The surface covered by this binder combined exposed strand edges with a largely hydrophobic face bordered by charged residues. It belonged to the DOMON domain of At3g61750, a cytochrome b561 and DOMON domain-containing protein from Arabidopsis thaliana.

Target sequence: NTFVLRYSENRDNVMTIIVSALYTTGWVGIGFSKEGRMVGSSAMIGWISKKGHAKIKQYYLQGTERDQVVPDQGELQLQKVPPVVALHGAMIYLAFQVKFAVRVPRRAVILAFS

Starting minibinder, 75 residues: GPRIDHVARVVVDFPDNENGEGTARYPAKPLTLDNLSPSDRELFEVLLVLFIAIAEDPEKREAYERQLRELRASQ

Predicted starting complex, target first:
């Protein structure tokens, strides 16, 4: 199995990011950090709920304790285009637009679950 | 039985090019208690905490909580 990352840099350090993986029942995600470690990263996480609803959250991952995995926080500046989670064929897709404060970072930690 | 999820942990260099686009493919690697490096242990622990937080199925949540306890005990 393979994780696929597609990206396109737009104006003003805005990047469109699409990540996909084989869907089994879990979630898919991608994290960004300066040091390439999971701790300290800001991550976009997408999944499909039991009722079939798309769920998308940014998490700030500060450590390994429950109160250090913080929903709806992080350093990613999401743009006006809403994030999307979708199933197509056997794959789950997560797509979003994020603006970076300076240059697009050269490091990402890719998270994907099946 | 409970399955270990697949994770790719990579440091990605987004290429500087005039079009600013690309596609990258990474092999998925299953994480299990018997194949964890120290850095992968930290990754797995964070992921289990995240899974527990978003799990809707009580049986899945309990299974993840068990895996987390085992991971923490395996030091």
């Amino acid at each position: 199995n393979t994780f696929v990352l597609r990206y396109s840099e737009n104006r003003d350090n805005v990047m469109t990011i699409i990540v996909s993986a084989l869907y089994t029942t879990g979630w898919v995600g991608i994290g960004f950090s300066k040091e390439g470690r999971m701790v300290g990263s800001s991550a976009m996480i997408g999944w499909i709920s039991k009722k079939g609803h798309a769920k998308i959250k940014q998490y700030y991952l500060q450590g390994t304790e429950r109160d250090q995995v913080v929903p709806d926080q992080g350093e990613l500046q999401l743009q006006k285009v809403p994030p999307v989670v979708a199933l197509h064929g056997a794959m789950i897709y997560l797509a979003f637009q994020v603006k970076f404060a300076v240059r697009v970072p050269r490091r990402a930690v890719i998270l994907a679950f099946s | 039985g409970p399955r270990i999820d697949h994770v790719a942990r990579v440091v990605v260099d987004f290429p500087d090019n005039e079009n600013g686009e690309g596609t990258a493919r990474y092999p998925a690697k299953p994480l299990t208690l018997d194949n964890l490096s120290p850095s992968d242990r930290e990754l797995f622990e964070v992921l289990l905490v995240l899974f527990i937080a978003i799990a809707e199925d009580p049986e899945k949540r309990e299974a993840y909580e068990r895996q987390l306890r085992e991971l923490r005990a395996s030091q």

The binder's two strands paired with the target's backbone, while its first helix lay across target Trp27, Met38 and Tyr59. Each design made substitutions in the parent, the best binder up to that point. All structures and outcomes here came from a structure prediction model, and real binding may differ.

## Design 1: positions 24 and 51

Phenylalanine went in place of Ala24, a second-strand residue paired with target Leu5, and isoleucine in place of Phe51, which touched target Trp27 and Phe113 from the first helix. The prediction hardly moved, and the parent stayed. Phe24 added packing against target Leu5 and Tyr7, and Ile51 kept both aromatic partners, but lost contacts elsewhere may have offset any benefit.

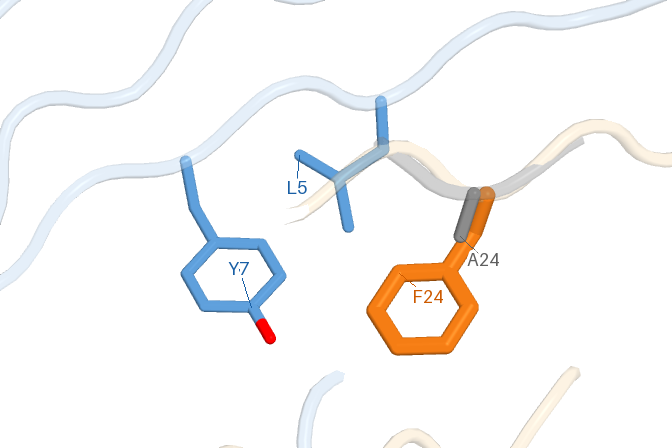
Phenylalanine (orange) in place of Ala24 (gray), with target Leu5 and Tyr7 (blue). In every panel, a dashed line is a polar contact in that particular model; the text goes by what most predictions agree on, which may be fewer bonds.

## Design 2: position 46

This design had tyrosine in place of Val46, which rested against target Met38 and Leu61 from the first helix. A predicted loss followed, so valine remained. The tyrosine could not be placed reliably; perhaps its rigid ring was too bulky for the site.

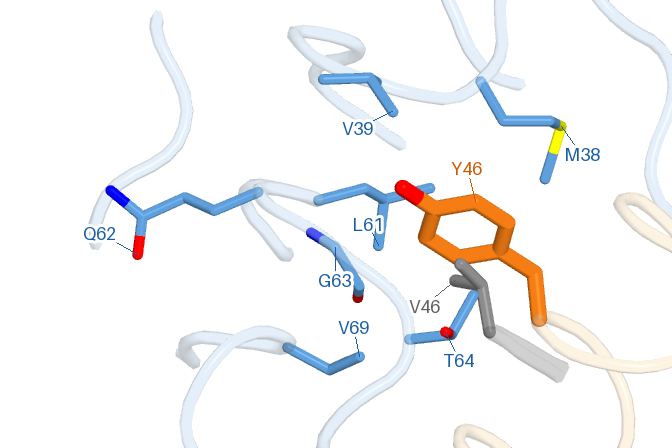
Tyrosine in place of Val46, with target Met38, Val39, Leu61 and Thr64.

## Design 3: position 15

In the loop between the strands, aspartate went in place of Pro15, which touched target Tyr7. This brought a predicted gain and became the parent. Asp15 met target Pro105 and formed a salt bridge with Arg103, despite lying near the target's like-charged Glu9. Relief from proline's backbone constraint may have helped the loop settle.

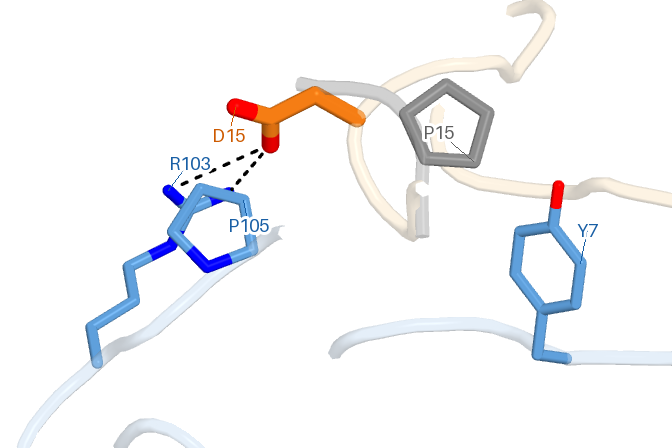
Aspartate in place of Pro15, with target Tyr7, Arg103 and Pro105.

## Design 4: positions 3, 26 and 47

Three substitutions came together: leucine in place of Arg3, valine in place of Tyr26 and alanine in place of Leu47. Near the binder's amino terminus, Arg3 had hydrogen-bonded to target Thr24. Second-strand Tyr26 had covered target Leu5 and Leu111, and helical Leu47 had touched target Trp27, Met38 and Ala112.

The combination was a predicted loss and was dropped. Leu3 found no lasting partner, Val26 kept only its backbone bond to target Phe3, and Ala47 touched target Trp27 and Phe113. Reduced hydrophobic burial was a plausible cause, though no single substitution could be blamed.

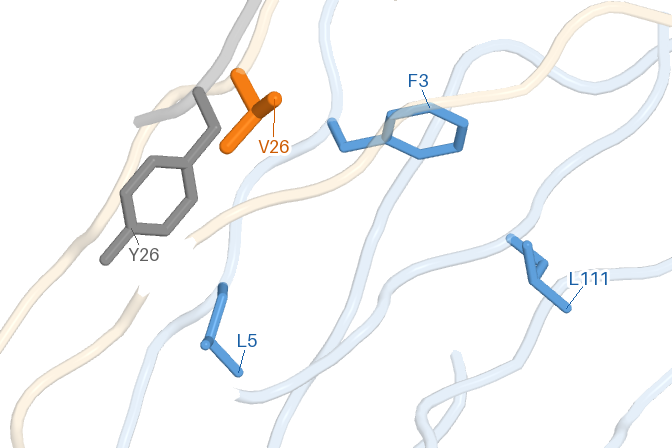
Valine in place of Tyr26, with target Phe3, Leu5 and Leu111.

## Design 5: positions 5, 26 and 46

Here isoleucine went in place of Asp5, valine in place of Tyr26 and glutamate in place of Val46. Asp5, in the opening loop, had hydrogen-bonded to target Ser114; Tyr26 had contacted target Leu5 and Leu111, and Val46 target Met38 and Leu61.

The predicted gain was large, and all three were carried forward. Ile5 only grazed the target, and Val26 kept just its backbone pairing. Glu46 preserved valine's packing while adding a salt bridge to target Arg37 and hydrogen bonds to the backbone of target Met38 and Val39. A flexible chain with an acidic tip may have suited this partly polar site, but its contribution was not isolated.

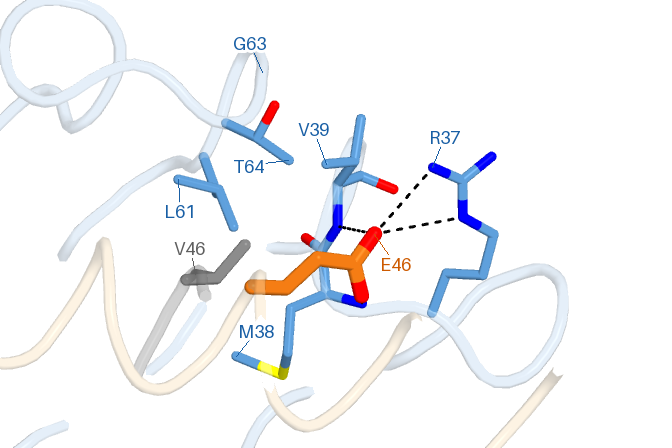
Glutamate in place of Val46, with target Arg37, Met38, Val39 and Leu61.

## Design 6: positions 50 and 57

Isoleucine stood in place of Leu50, a helix residue against target Tyr59 and Val69, and glutamate in place of Asp57, a loop residue salt-bridged to target Lys50. Predicted binding was about level, leaving the parent unchanged. Ile50 traded target Tyr59 for Met38 and Leu61, while Glu57 touched target Lys50 without the bridge. These conservative changes apparently balanced out.

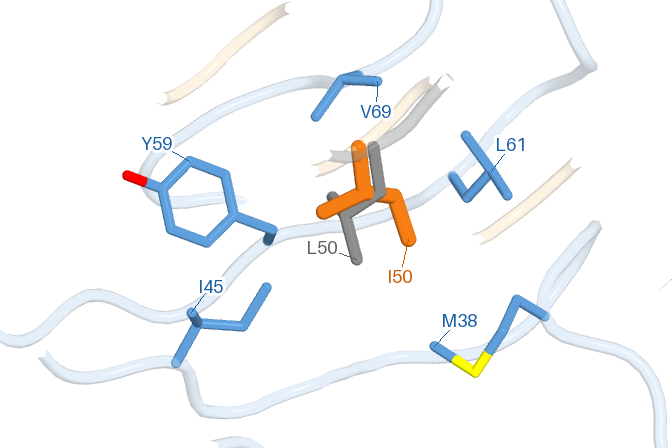
Isoleucine in place of Leu50, with target Met38, Tyr59, Leu61 and Val69.

## Design 7: positions 13 and 60

Methionine went in place of Asp13, which touched target Arg106 from the first strand, and tyrosine in place of Lys60, which hydrogen-bonded to target Thr25 from the second helix. Neither gain nor loss was predicted, and neither substitution was kept. Both new residues retained the old partners, suggesting tolerant positions.

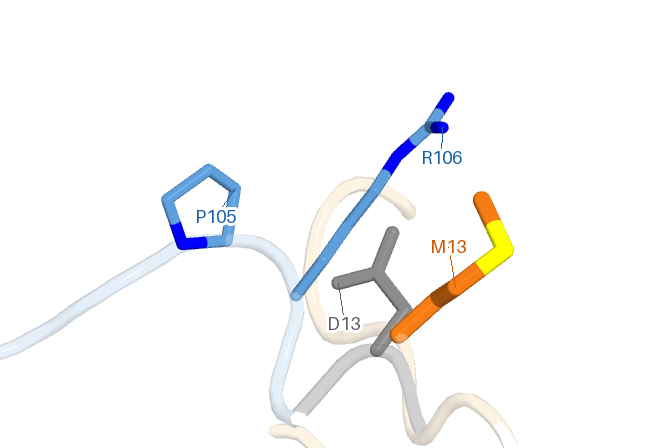
Methionine in place of Asp13, with target Pro105 and Arg106.

## Design 8: position 20

Next came histidine in place of Gly20, a loop residue bonded backbone to backbone with target Glu9. The prediction held steady, and glycine stayed. His20 preserved that bond and leaned against Glu9, a contact that seemingly added little.

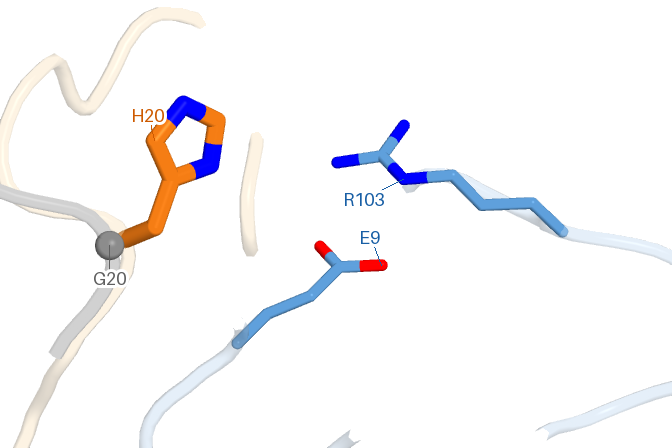
Histidine in place of Gly20, with target Glu9 and Arg103.

## Design 9: positions 17 and 24

Arginine went in place of Asn17, a loop residue without a consistent target partner, and leucine in place of Ala24, paired with target Leu5. A slight predicted gain made this the parent. Arg17 lay against target Tyr7 and salt-bridged to Glu9, though close to the target's positive Arg103. Leu24 added side-chain packing on target Leu5. Either substitution could have supplied the benefit.

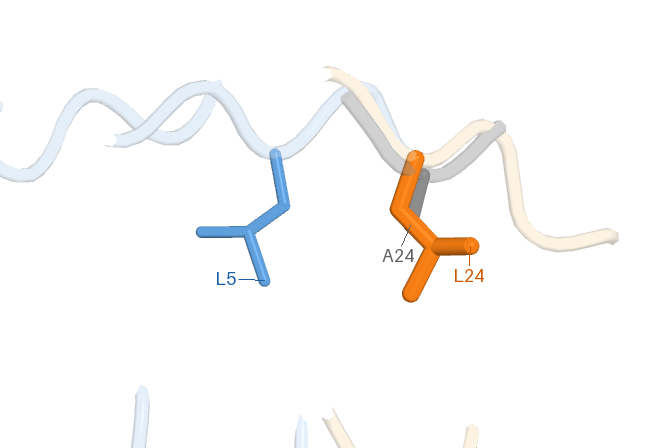
Leucine in place of Ala24, with target Leu5.

## Design 10: position 3

This design carried proline in place of Arg3, which hydrogen-bonded to target Thr24 and Thr25. It was predicted to roughly match the parent, which was retained. Pro3 lost both bonds and merely brushed target Ser114, so those bonds probably contributed little.

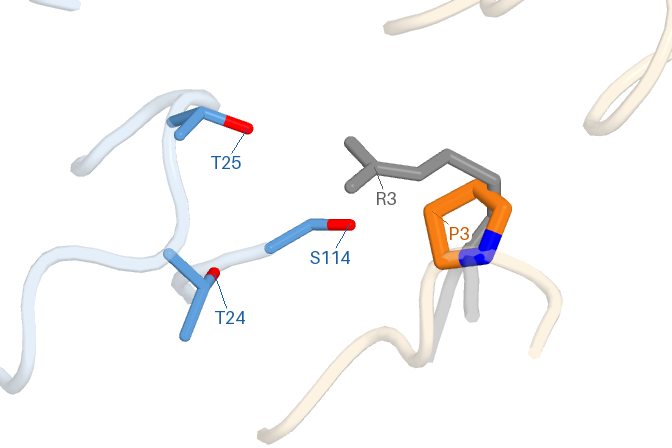
Proline in place of Arg3, with target Thr24, Thr25 and Ser114.

## Design 11: positions 11, 49 and 54

Aspartate went in place of Val11, proline in place of Val49 and alanine in place of Ile54. On the first strand, Val11 had touched target Arg106. In the first helix, Val49 had met target Thr64 and Glu65, and Ile54 had nestled among target Ile45, Trp47 and Tyr59.

The result was a predicted loss, and the parent stood. Asp11 made scant contact, Pro49 kept only target Thr64, and Ala54 touched target Trp27 and Tyr59 but no longer Ile45 or Trp47. Proline may have strained the helix and alanine underfilled a hydrophobic patch, but the three effects could not be separated.

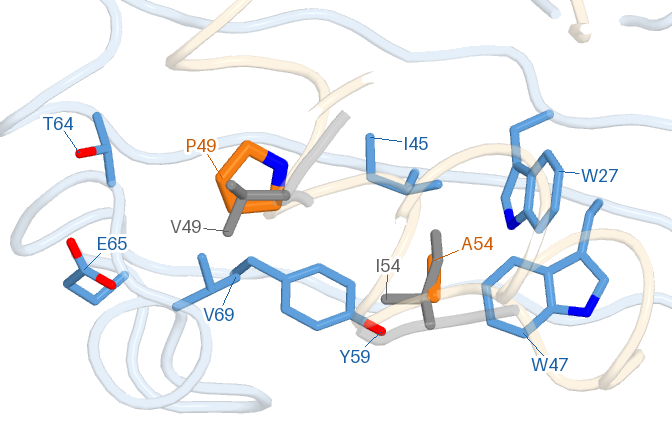
Alanine in place of Ile54 and proline in place of Val49, with target Trp27, Ile45, Trp47, Tyr59 and Thr64.

## Design 12: position 11

Tyrosine was tried in place of Val11, which lay against target Arg106. Little changed in the prediction, so valine remained. Tyr11 also reached target Ala108, but neighboring binder residues lost backbone hydrogen bonds, possibly canceling the extra packing.

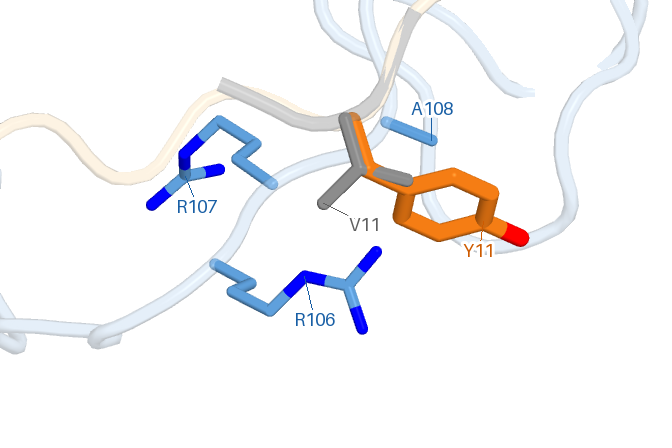
Tyrosine in place of Val11, with target Arg106, Arg107 and Ala108.

## Design 13: position 51

In the first helix, alanine went in place of Phe51, which rested on target Trp27. A predicted gain made this the new parent. Ala51 still touched that tryptophan, while binder Ile5 now packed against it and binder Tyr64 hydrogen-bonded to it. A very small side chain may have made room for these neighbors.

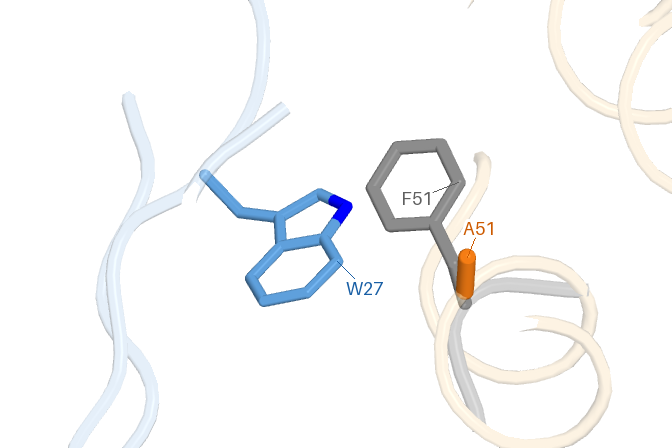
Alanine in place of Phe51, with target Trp27.

## Design 14: position 15

Arginine stood in place of Asp15, which salt-bridged to target Arg103 and touched Pro105. The charge reversal was predicted to be about neutral and was not kept. Arg15 retained only the contact with target Pro105, suggesting that the earlier gain here owed more to removing proline than to the salt bridge.

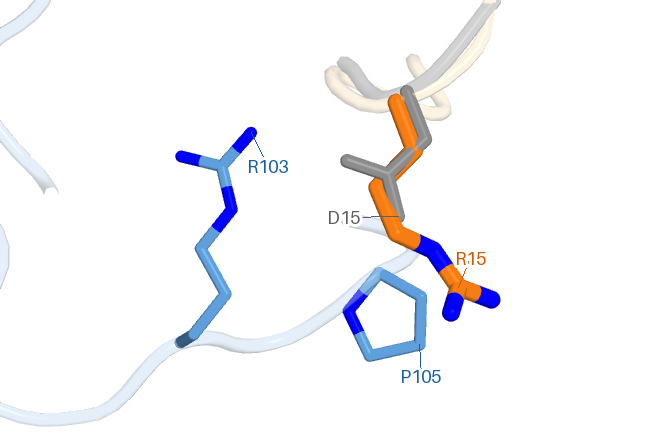
Arginine in place of Asp15, with target Arg103 and Pro105.

## Design 15: position 49

Serine went in place of Val49, which contacted target Thr64. The prediction was essentially a tie, and the parent stayed. Ser49 kept the contact and hydrogen-bonded to that threonine's backbone, so this helix position apparently did not need a hydrophobic side chain.

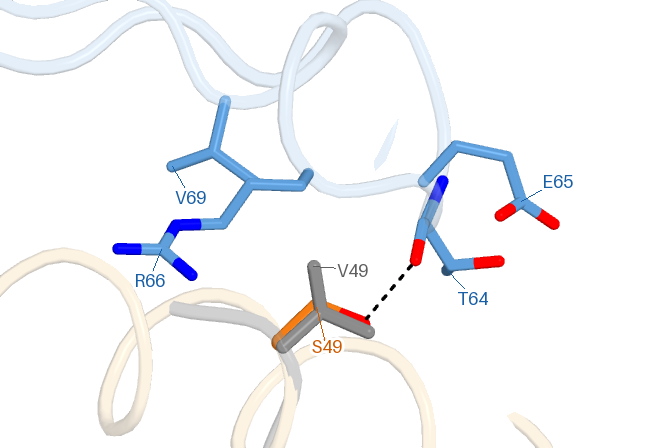
Serine in place of Val49, with target Thr64, Glu65, Arg66 and Val69.

## What the predictions favored

Design 13 ranked best overall, with a large predicted gain over the start. It carried Ile5, Asp15, Arg17, Leu24, Val26, Glu46 and Ala51.

Final sequence: GPRIIHVARVVVDFDDRENGEGTLRVPAKPLTLDNLSPSDRELFEELLVLAIAIAEDPEKREAYERQLRELRASQ

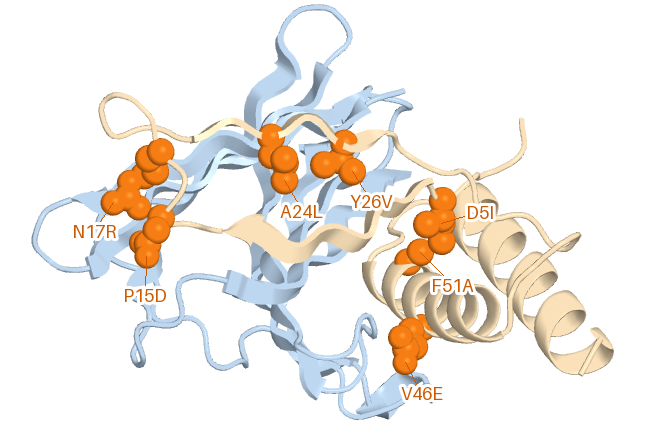
The final complex, with the target pale blue, the binder pale orange and side chains differing from the start as orange spheres.

The predictions favored backbone pairing along two target edges: binder positions 6 to 14 along target Pro105 to Phe113, and positions 22 to 28 along target Asn1 to Tyr7. Hydrophobic binder residues Val12, Phe14 and Leu24 covered the area around target Leu5 and Tyr7. In the connecting loop, position 15 accepted either charge, while proline fared worse than aspartate.

On the first helix, the favored arrangement had glutamate at 46 facing target Arg37, substantial aliphatic side chains at 47, 50 and 54, and a small residue at 51 beside target Trp27. Of these preferences, only the last was isolated by a single substitution. Positions 3, 11, 13, 20 and 60 appeared tolerant. The predictions argued against tyrosine at 46 and, less certainly because they came in combinations, against proline at 49 or alanine at 47 or 54.